The target is 7-alpha-hydroxysteroid dehydrogenase from Klebsiella pneumoniae, represented by this sequence: MNNSAKIALVTGGSRGLGRATVEALAQRGVNVVLTYKTCLAEANEVVTRVEALGARAIALPFSAGRNRHL

The starting binder is an antibody Fv: VH: EVQLVESGGGLVKPGGSLRLSCAASGFTISNALSNWVRQAPGKGLEWVGRIRPKASGAPTDYAAPVKGRFTISRDDSKNTLYLQMNSLKSEDTAVYYCTTVYLDLSTGSLYFYWGQGTLVTVSS VL: QSVLTQPPSVSGAPGQRVTISCTGSSSNIGGGRDVYWYQQLPGTAPKLIIYGDNLRPSGVPDRFSASKSGPSASLAITGLQAEDEADYYCQSYDNSVNNAIVFGTGTKVTVL

Folding the sequences together gives this model.
């Protein structure tokens, strides 16, 4: 059975190089899980742009604190 | 200047065939997501189908009423999108629009383009 | 249902606010899918005025705004002007049919 769908994880995918990477992946038909630190509105705009290019995306918040758990 | 110009519309009898063209200028259509959308006279907008960018393998999808009868293709050397319509029915009478979503990688800008439409009339 | 429901018409006097509703289902707007809005002036092609639920393309005045809640979306036009008289369509994606594009039934805005 072929695994025809690809999913990429892009940390910091809501701005800068991360956003450019997400958008380039979308143009190649790669679905994306992206993370963002503080601004949901920026992340949602990237999700919108990915979906407009014909791929799927979800945006997840990423915790800034390395030394803390749950 | 960016343009999408549809052509190939006209009068055709039921059961006939017609090929629509959408000539793109000012951007590379093989890098865009492209749709065909139609509008019957006095009616609303209806999605016909799409072709995804070349980099994604150019998969196509179609609305149920046209699946198996219509085929979307692209000729990259002519920067042109096509809609082949076979086994035409009176309910296919509409203005046909091509639309695109294009990402300009040099600027990061996302663009949404529409053509002016071409009329297809299916009548005895 | 694979179509988005809009009122057939709305009207307002110049300077007033009008709103246009767009109601979908759990397979499209209610499933979190983005909403787009188009303006179609008589005899012309549709023009994108809202994408991504509430984002305006460059050149669209800020008196056009939109929102989404549950299975429904709304376009608002404030400071209504004569040139706003047009047909308006919402659009989303439908999960149940391989991300097909679905359009609303359309709303005619009449000024005055």
């Amino acid at each position: 059975m072929n695994n025809s769908a690809k999913i990429a994880l892009v940390t910091g995918g809501s701005r800068g190089l991360g956003r450019a990477t997400v958008e380039a992946l979308a143009q190649r038909g790669v679905n994306v899980v992206l993370t963002y630190k503080t601004c949901l509105a920026e992340a949602n705009e990237v999700v919108t742009r990915v979906e407009a290019l014909g791929a799927r995306a979800i945006a997840l918040p990423f915790s800034a604190g390395r030394n803390r758990h749950l | 200047e960016v343009q999408l110009v549809e052509s190939g519309g006209g009068l055709v009898k039921p059961g006939g065939s017609l090929r629509l063209s959408c000539a793109a200028s000012g951007f590379t259509i093989s890098n865009a997501l492209s749709n065909w959308v139609r509008q019957a006279p006095g009616k609303g907008l209806e999605w016909v189908g799409r072709i995804r960018p070349k980099a994604s393998g150019a998969p196509t999808d179609y609305a149920a009423p046209v699946k198996g009868r219509f085929t979307i293709s692209r000729d990259d050397s002519k920067n042109t999108l096509y809609l082949q319509m076979n086994s035409l029915k009176s309910e296919d009478t509409a203005v046909y629009y091509c639309t695109t979503v294009y990402l300009d990688l040099s600027t990061g800008s996302l663009y949404f383009y529409w053509g002016q439409g071409t009329l297809v009339t299916v009548s005895s | 249902q694979s179509v988005l429901t809009q009122p057939p018409s709305v009207s307002g006097a110049p300077g007033q606010r009008v709103t246009i509703s767009c109601t979908g289902s759990s397979s499209n707007i209610g499933g979190g899918r983005d909403v787009y809005w188009y303006q179609q002036l008589p005899g012309t092609a549709p023009k994108l005025i809202i994408y991504g639920d509430n984002l305006r393309p460059s050149g669209v005045p800020d008196r056009f705004s939109a929102s989404k809640s549950g299975p429904s979306a709304s376009l608002a036009i404030t400071g209504l002007q004569a040139e706003d008289e047009a047909d308006y369509y919402c659009q989303s994606y439908d999960n149940s049919v391989n991300n097909a594009i679905v359009f609303g039934t359309g709303t005619k805005v009449t000024v005055l």

Heavy- and light-chain residues carry the prefixes H: and L:, target residues carry none, and numbering is sequential along each chain. All structures, and all verdicts on whether a replacement helps binding, are computed rather than measured.

The site is largely helical. The heavy chain meets Glu23, Gln27 and Arg28 on one stretch and Arg49, Ala52 and Leu53 on another, while the light chain covers Glu45, Thr48, Glu51 and the strand residue Arg56. Each round modifies the incumbent, the best design so far.

Round 1 tries L:Leu55Lys in CDR-L2, and the design ranks better. The leucine lay against Glu45, whereas the lysine hydrogen-bonds to Thr48. The pose also shifts, bringing H:Arg52 to Ala26, Arg28 and Gly29, so the benefit may be partly indirect. This becomes the incumbent.

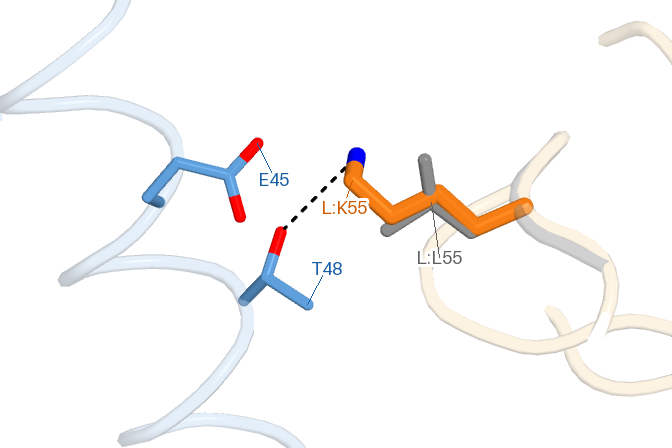
L:Leu55Lys near Glu45 and Thr48, with the old binder laid onto the new pose, the old side chain gray, the new one orange and target residues blue. Dashes in these pictures mark polar contacts in a single prediction; the description keeps to bonds found in a majority of the models.

Round 2 tries L:Arg33Leu in CDR-L1, which is predicted to be strongly deleterious. The arginine formed a salt bridge with Glu51 and a hydrogen bond to the Ala55 backbone. A leucine side chain can do neither, a plausible cause, although the variant cannot be placed reliably.

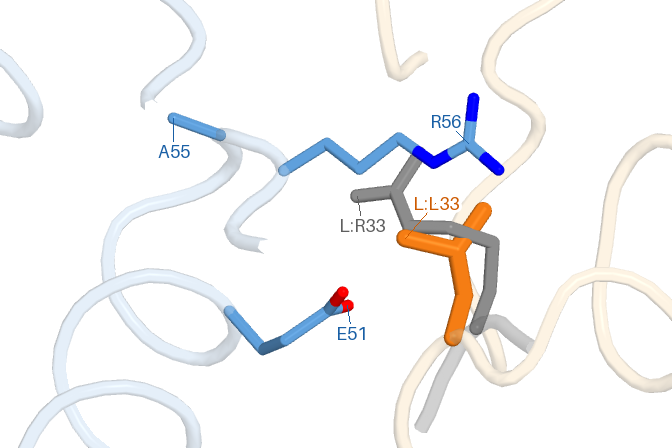
L:Arg33Leu, laid onto the earlier pose, near Glu51, Ala55 and Arg56.

Round 3 combines H:Leu33Met/H:Pro53Gln/L:Asp34Arg/L:Lys55Leu, and the modelled interface improves. In CDR-L1, arginine replaces an acid that sat near Glu51, hydrogen-bonds to Asn44 and Thr48, and lies along Val47. In CDR-H2, the glutamine's amide bonds to Gln27 and the Leu53 backbone, where proline offered no donor. H:Met33 keeps the Leu53 contact, and the restored L:Leu55 returns to Glu45. Less repulsion and new hydrogen bonds may both contribute, and all four replacements are carried forward.

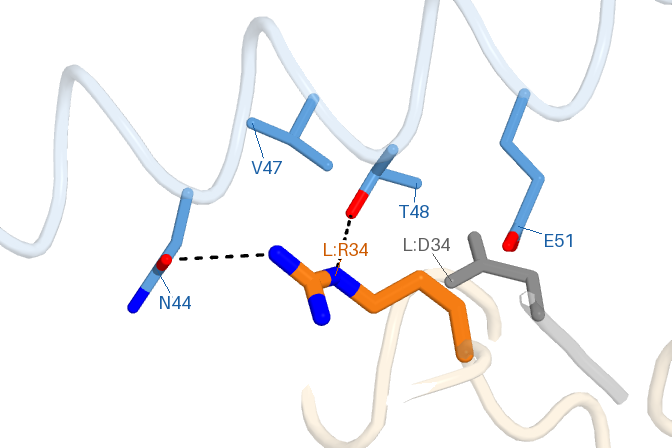
L:Asp34Arg with Asn44, Val47, Thr48 and Glu51.

Round 4 introduces H:Gly57Tyr/H:Leu110Arg/L:Arg33Gly/L:Asn99Thr and ranks far worse. The pose moves, and none of the new residues holds a steady contact. The Glu51 salt bridge and the bond from L:Asn99 to Arg56 disappear. In CDR-H3, H:Leu110 had covered Arg49 and Leu53, a surface probably ill suited to another positive charge.

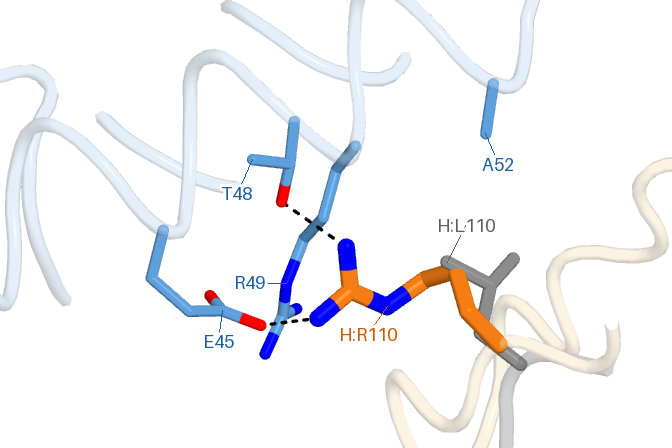
H:Leu110Arg near Thr48, Arg49 and Ala52, with the old binder laid onto the new pose.

In round 5, H:Leu103Ile/H:Gly108Asn/L:Tyr36Pro/L:Tyr93Ile makes the antibody much less likely to bind, by the model. H:Ile103 loses the leucine's touch on Gln27, and L:Ile93 in CDR-L3 loses the ring's contact with Glu51. H:Asn108 preserves the backbone bond to Arg49. Proline may also distort CDR-L1.

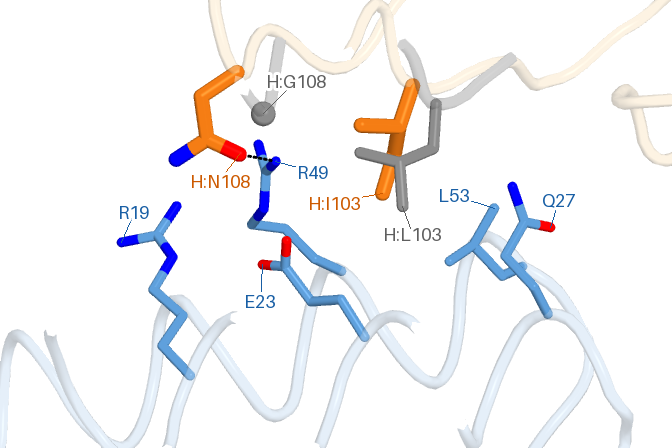
H:Leu103Ile/H:Gly108Asn with Glu23, Gln27, Arg49 and Leu53.

Round 6 tests H:Ala32Glu in CDR-H1, and the modelled interface deteriorates sharply. Alanine had no steady contact, and glutamate gains a hydrogen bond to Gln27. However, the backbones of H:Asn31 and H:Ser56 both lose their bonds to that residue, so the new contact appears to displace a better arrangement.

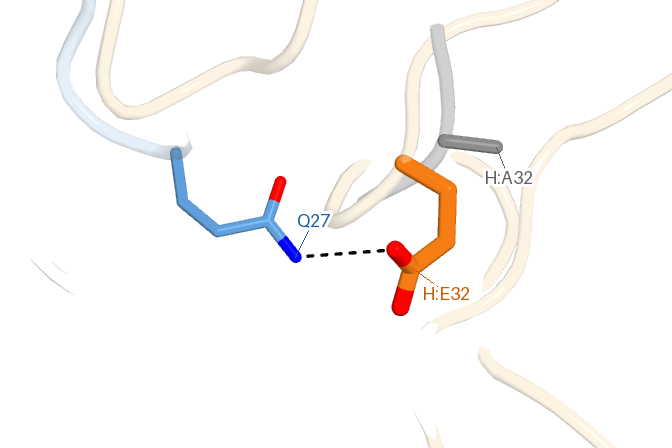
H:Ala32Glu beside Gln27.

Round 7 applies H:Met33Ile/H:Gln53Leu/H:Ser56Asp/L:Leu55Arg and ranks much worse. L:Arg55 gains a salt bridge to Glu45, and H:Ile33 still touches Leu53. Yet H:Leu53 and H:Asp56 merely rest against Gln27 and Arg28, where their predecessors made hydrogen bonds. That loss in CDR-H2 may outweigh the new charge pair.

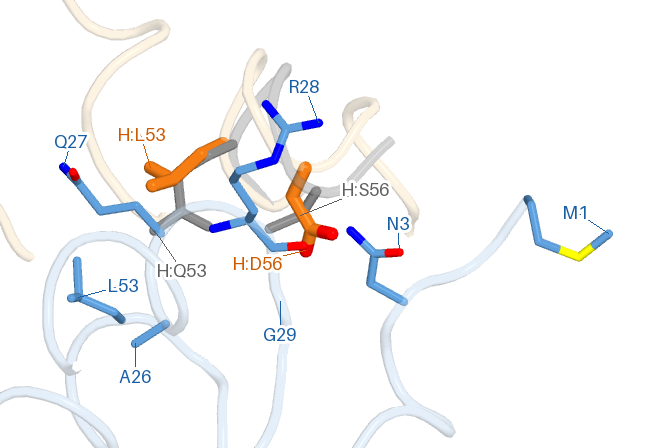
H:Ser56Asp/H:Gln53Leu with Gln27, Arg28, Gly29 and Leu53.

Round 8 brings H:Asn31Asp/H:Gly108Tyr/L:Tyr36Arg/L:Tyr93Phe, predicted to be deleterious. The tyrosine in CDR-H3 spreads over Arg19, Ala20, Glu23 and Arg49 but gives up glycine's backbone bond to Arg49. H:Asp31 loses the Gln27 bond, L:Arg36 only grazes Ala52, and L:Phe93 stays on Glu51. Broader contact need not mean a better fit.

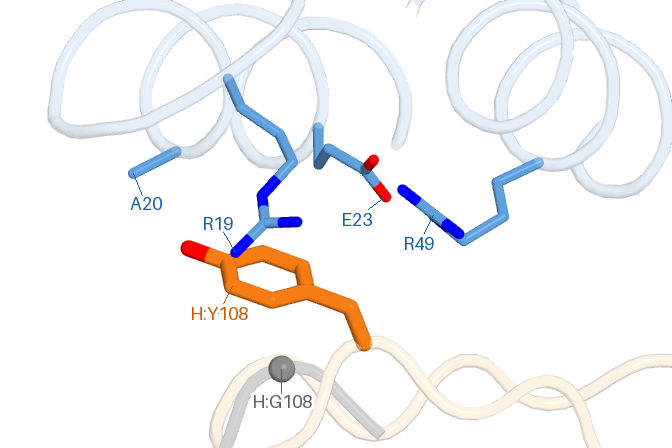
H:Gly108Tyr with Arg19, Ala20, Glu23 and Arg49.

With H:Ala55Thr/H:Phe112Ser/L:Tyr36Val/L:Leu55Arg in round 9, the modelled interface deteriorates greatly. Threonine bonds to the Arg28 backbone and arginine again pairs with Glu45, but the small serine loses phenylalanine's contact with Ala52. The antibody shifts, breaking existing bonds to Gln27 and taking H:Met33 off Leu53, which may explain the decline.

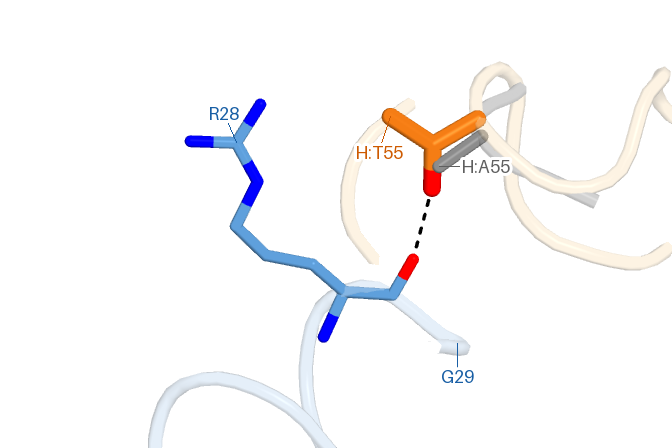
H:Ala55Thr near Arg28 and Gly29, with the old binder laid onto the new pose.

Round 10 tries H:Arg52Gly/L:Arg33Ile/L:Tyr93Ala/L:Asn99Thr, leaving a design far less likely to bind, by the model. The old side chains held Gly54, Glu51 and Arg56. Their smaller successors make no lasting contact and the pose changes, suggesting that too many anchors vanish together.

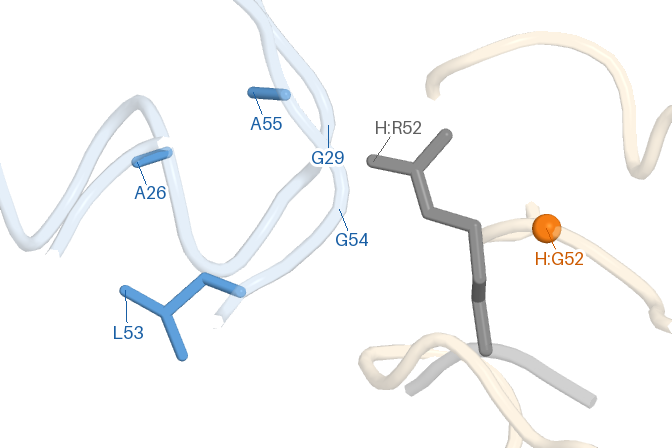
H:Arg52Gly with Leu53, Gly54 and Ala55.

Round 11 combines H:Ala55Val/H:Leu110Tyr/L:Leu55Tyr/L:Asn99Gln and ranks worse. The larger residues keep their packing partners, and L:Tyr55 adds a bond to the Ala41 backbone. But L:Gln99 touches Arg56 without hydrogen-bonding, and H:Ser56 loses its bonds to Gln27 and Gly29. The extra bulk may disturb polar geometry.

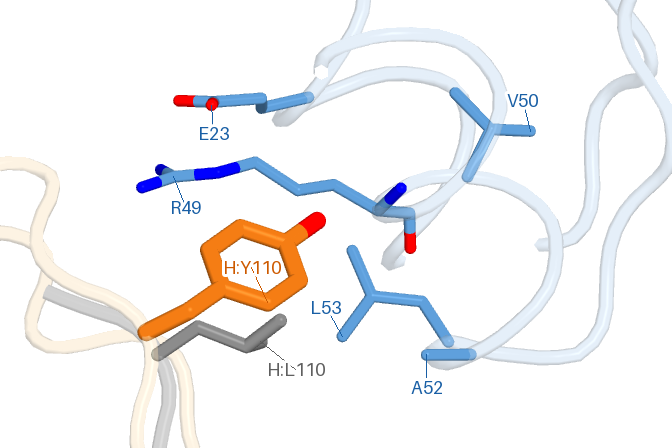
H:Leu110Tyr with Arg49, Ala52 and Leu53.

In round 12, H:Arg52His/H:Ala55Leu/H:Ser56Phe/L:Tyr36Phe is predicted to be deleterious. The shorter histidine touches Gly54 but no longer bonds to its backbone, and L:Arg34 lets go of Glu51. New packing by H:Phe56 around Arg28 and by L:Phe36 on Thr48 apparently fails to compensate.

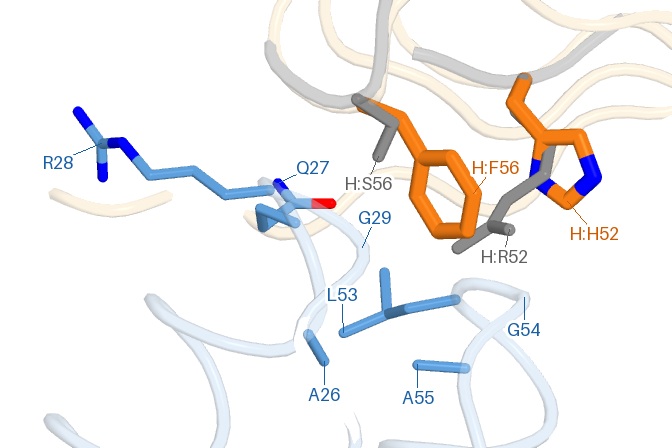
H:Ser56Phe/H:Arg52His with Gln27, Arg28, Gly29 and Gly54.

Round 13 introduces H:Ala55Leu/H:Gly57Asp/H:Leu110Asn/L:Arg34Tyr and ranks far worse. Tyrosine keeps the Asn44 bond but loses Thr48 and removes a positive charge beside Glu51, while polar H:Asn110 leaves Leu53. Either could be costly. H:Leu55 adds contact with Gln27, and H:Asp57 finds no partner.

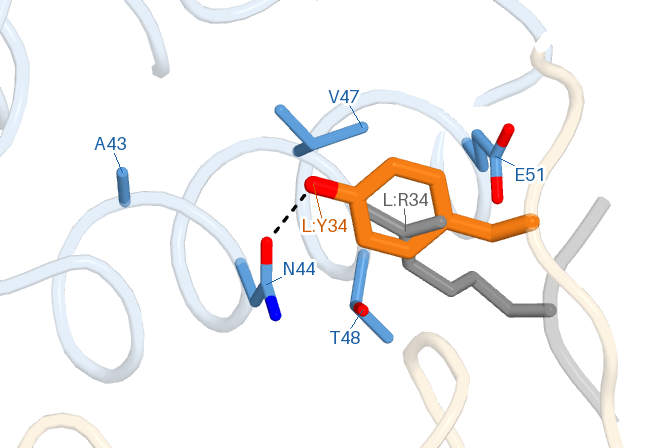
L:Arg34Tyr with Asn44, Val47, Thr48 and Glu51.

Round 14 tests H:Asn31Asp alone, and it is predicted to be neutral. The bond to Gln27 comes from the CDR-H1 backbone and survives, so this replacement by itself does not account for round 8. The incumbent stays.

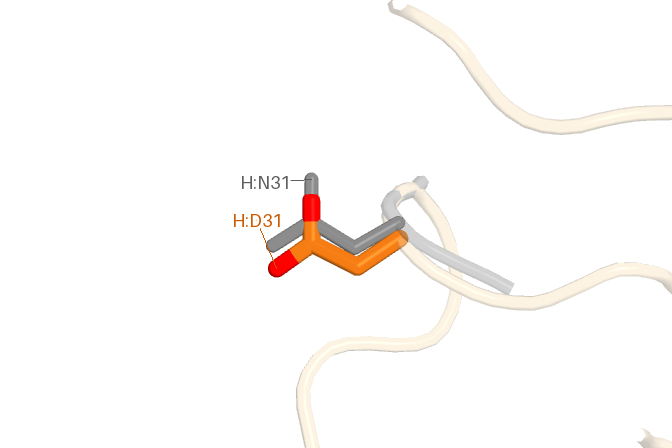
Close-up of H:Asn31Asp.

Round 15 tests H:Asn31Ser, which ranks about the same and is not adopted. The backbone bond to Gln27 again persists, suggesting that the side chain matters little here.

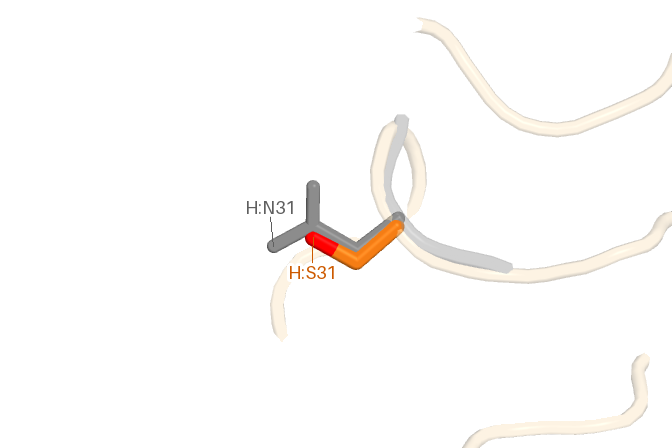
Close-up of H:Asn31Ser.

Round 16 applies H:Asn31Asp/H:Leu103Thr/H:Leu110Ala/H:Phe112Leu, and the modelled interface deteriorates severely. H:Thr103 only brushes the target, H:Ala110 falls short of Leu53, and H:Leu112 leaves Ala52. Since H:Asn31Asp alone is neutral, the shrunken hydrophobic surface of CDR-H3 is the likely cause.

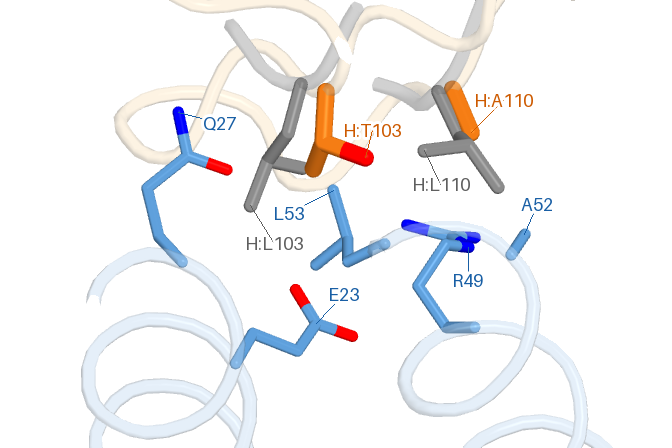
H:Leu103Thr/H:Leu110Ala with Glu23, Arg49, Ala52 and Leu53.

In round 17, H:Arg52Lys/H:Ser56Ala/H:Tyr102Ile/L:Asn99Asp makes the antibody more likely to bind, by the model. In CDR-L3, aspartate turns a hydrogen bond with Arg56 into a salt bridge. Lysine preserves the Gly54 bond, alanine trades serine's hydrogen bonds for packing against Arg28, and H:Ile102 has no steady contact. CDR-H3 gains contacts at Arg19 and Glu23 while shedding some at Ala52 and Leu53. The charge pair is an attractive explanation, though not tested alone. This becomes the incumbent.

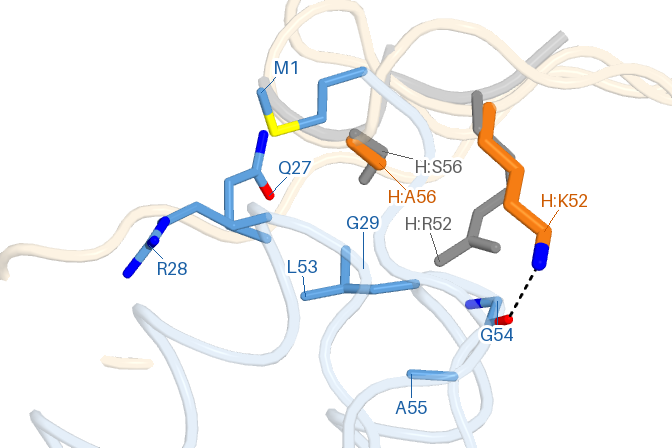
H:Ser56Ala/H:Arg52Lys with Gln27, Arg28, Gly29 and Gly54.

Round 18 tries H:Ala56Phe/H:Gly57Glu/H:Val101Arg/L:Tyr36Phe and ranks much worse. H:Phe56 leaves Arg28 for Gly29, Gly54 and Ala55, while its neighbours lose packing against Gln27 and H:Met33 parts from Leu53. These losses may outweigh the closer contact of H:Arg101 with Ala52 and of L:Phe36 with Thr48.

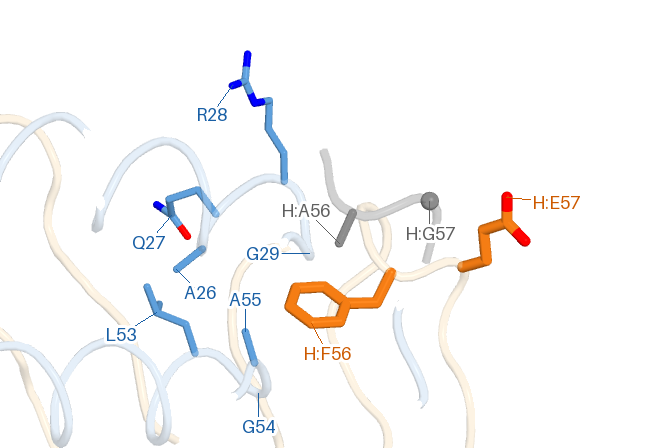
H:Ala56Phe/H:Gly57Glu with Arg28, Gly29, Gly54 and Ala55.

The best design overall comes from round 17. It carries H:Leu33Met/H:Arg52Lys/H:Pro53Gln/H:Ser56Ala/H:Tyr102Ile/L:Asp34Arg/L:Asn99Asp, ranks far better than the start, and has a confidently predicted interface.

Its sequence is: VH: EVQLVESGGGLVKPGGSLRLSCAASGFTISNAMSNWVRQAPGKGLEWVGRIKQKAAGAPTDYAAPVKGRFTISRDDSKNTLYLQMNSLKSEDTAVYYCTTVILDLSTGSLYFYWGQGTLVTVSS VL: QSVLTQPPSVSGAPGQRVTISCTGSSSNIGGGRRVYWYQQLPGTAPKLIIYGDNLRPSGVPDRFSASKSGPSASLAITGLQAEDEADYYCQSYDNSVNDAIVFGTGTKVTVL

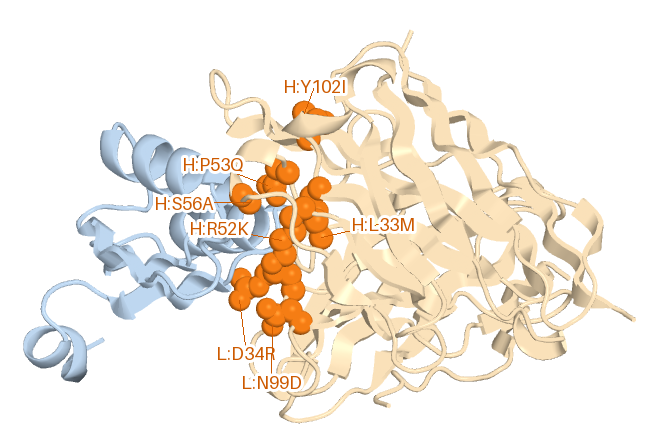
The whole final complex, with the target pale blue, the binder pale orange and side chains that differ from the start as orange spheres.

Against this target, the predictions favor a light chain that matches local charge: arginines at L:33 and L:34 beside Glu51, an aromatic ring at L:93 against the same residue, and aspartate at L:99 facing Arg56. In CDR-H2 they favor a long hydrogen-bond donor at H:52 for the Gly54 backbone, glutamine at H:53 between Gln27 and Leu53, and small residues at H:55 and H:56 by Arg28. Methionine at H:33 and leucines at H:103 and H:110 suit the patch around Arg49, Ala52 and Leu53. H:Gly108 and H:31 contribute through their backbones, and the latter accepts asparagine, aspartate or serine.

Most of these preferences are inferred from grouped replacements, as are the cautions against shrinking the contacting hydrophobic residues of CDR-H3 or crowding CDR-H2. The clearest predicted warnings come from single replacements: avoid trading L:Arg33 for a nonpolar residue, and avoid a glutamate at H:32 that costs the backbone bonds to Gln27.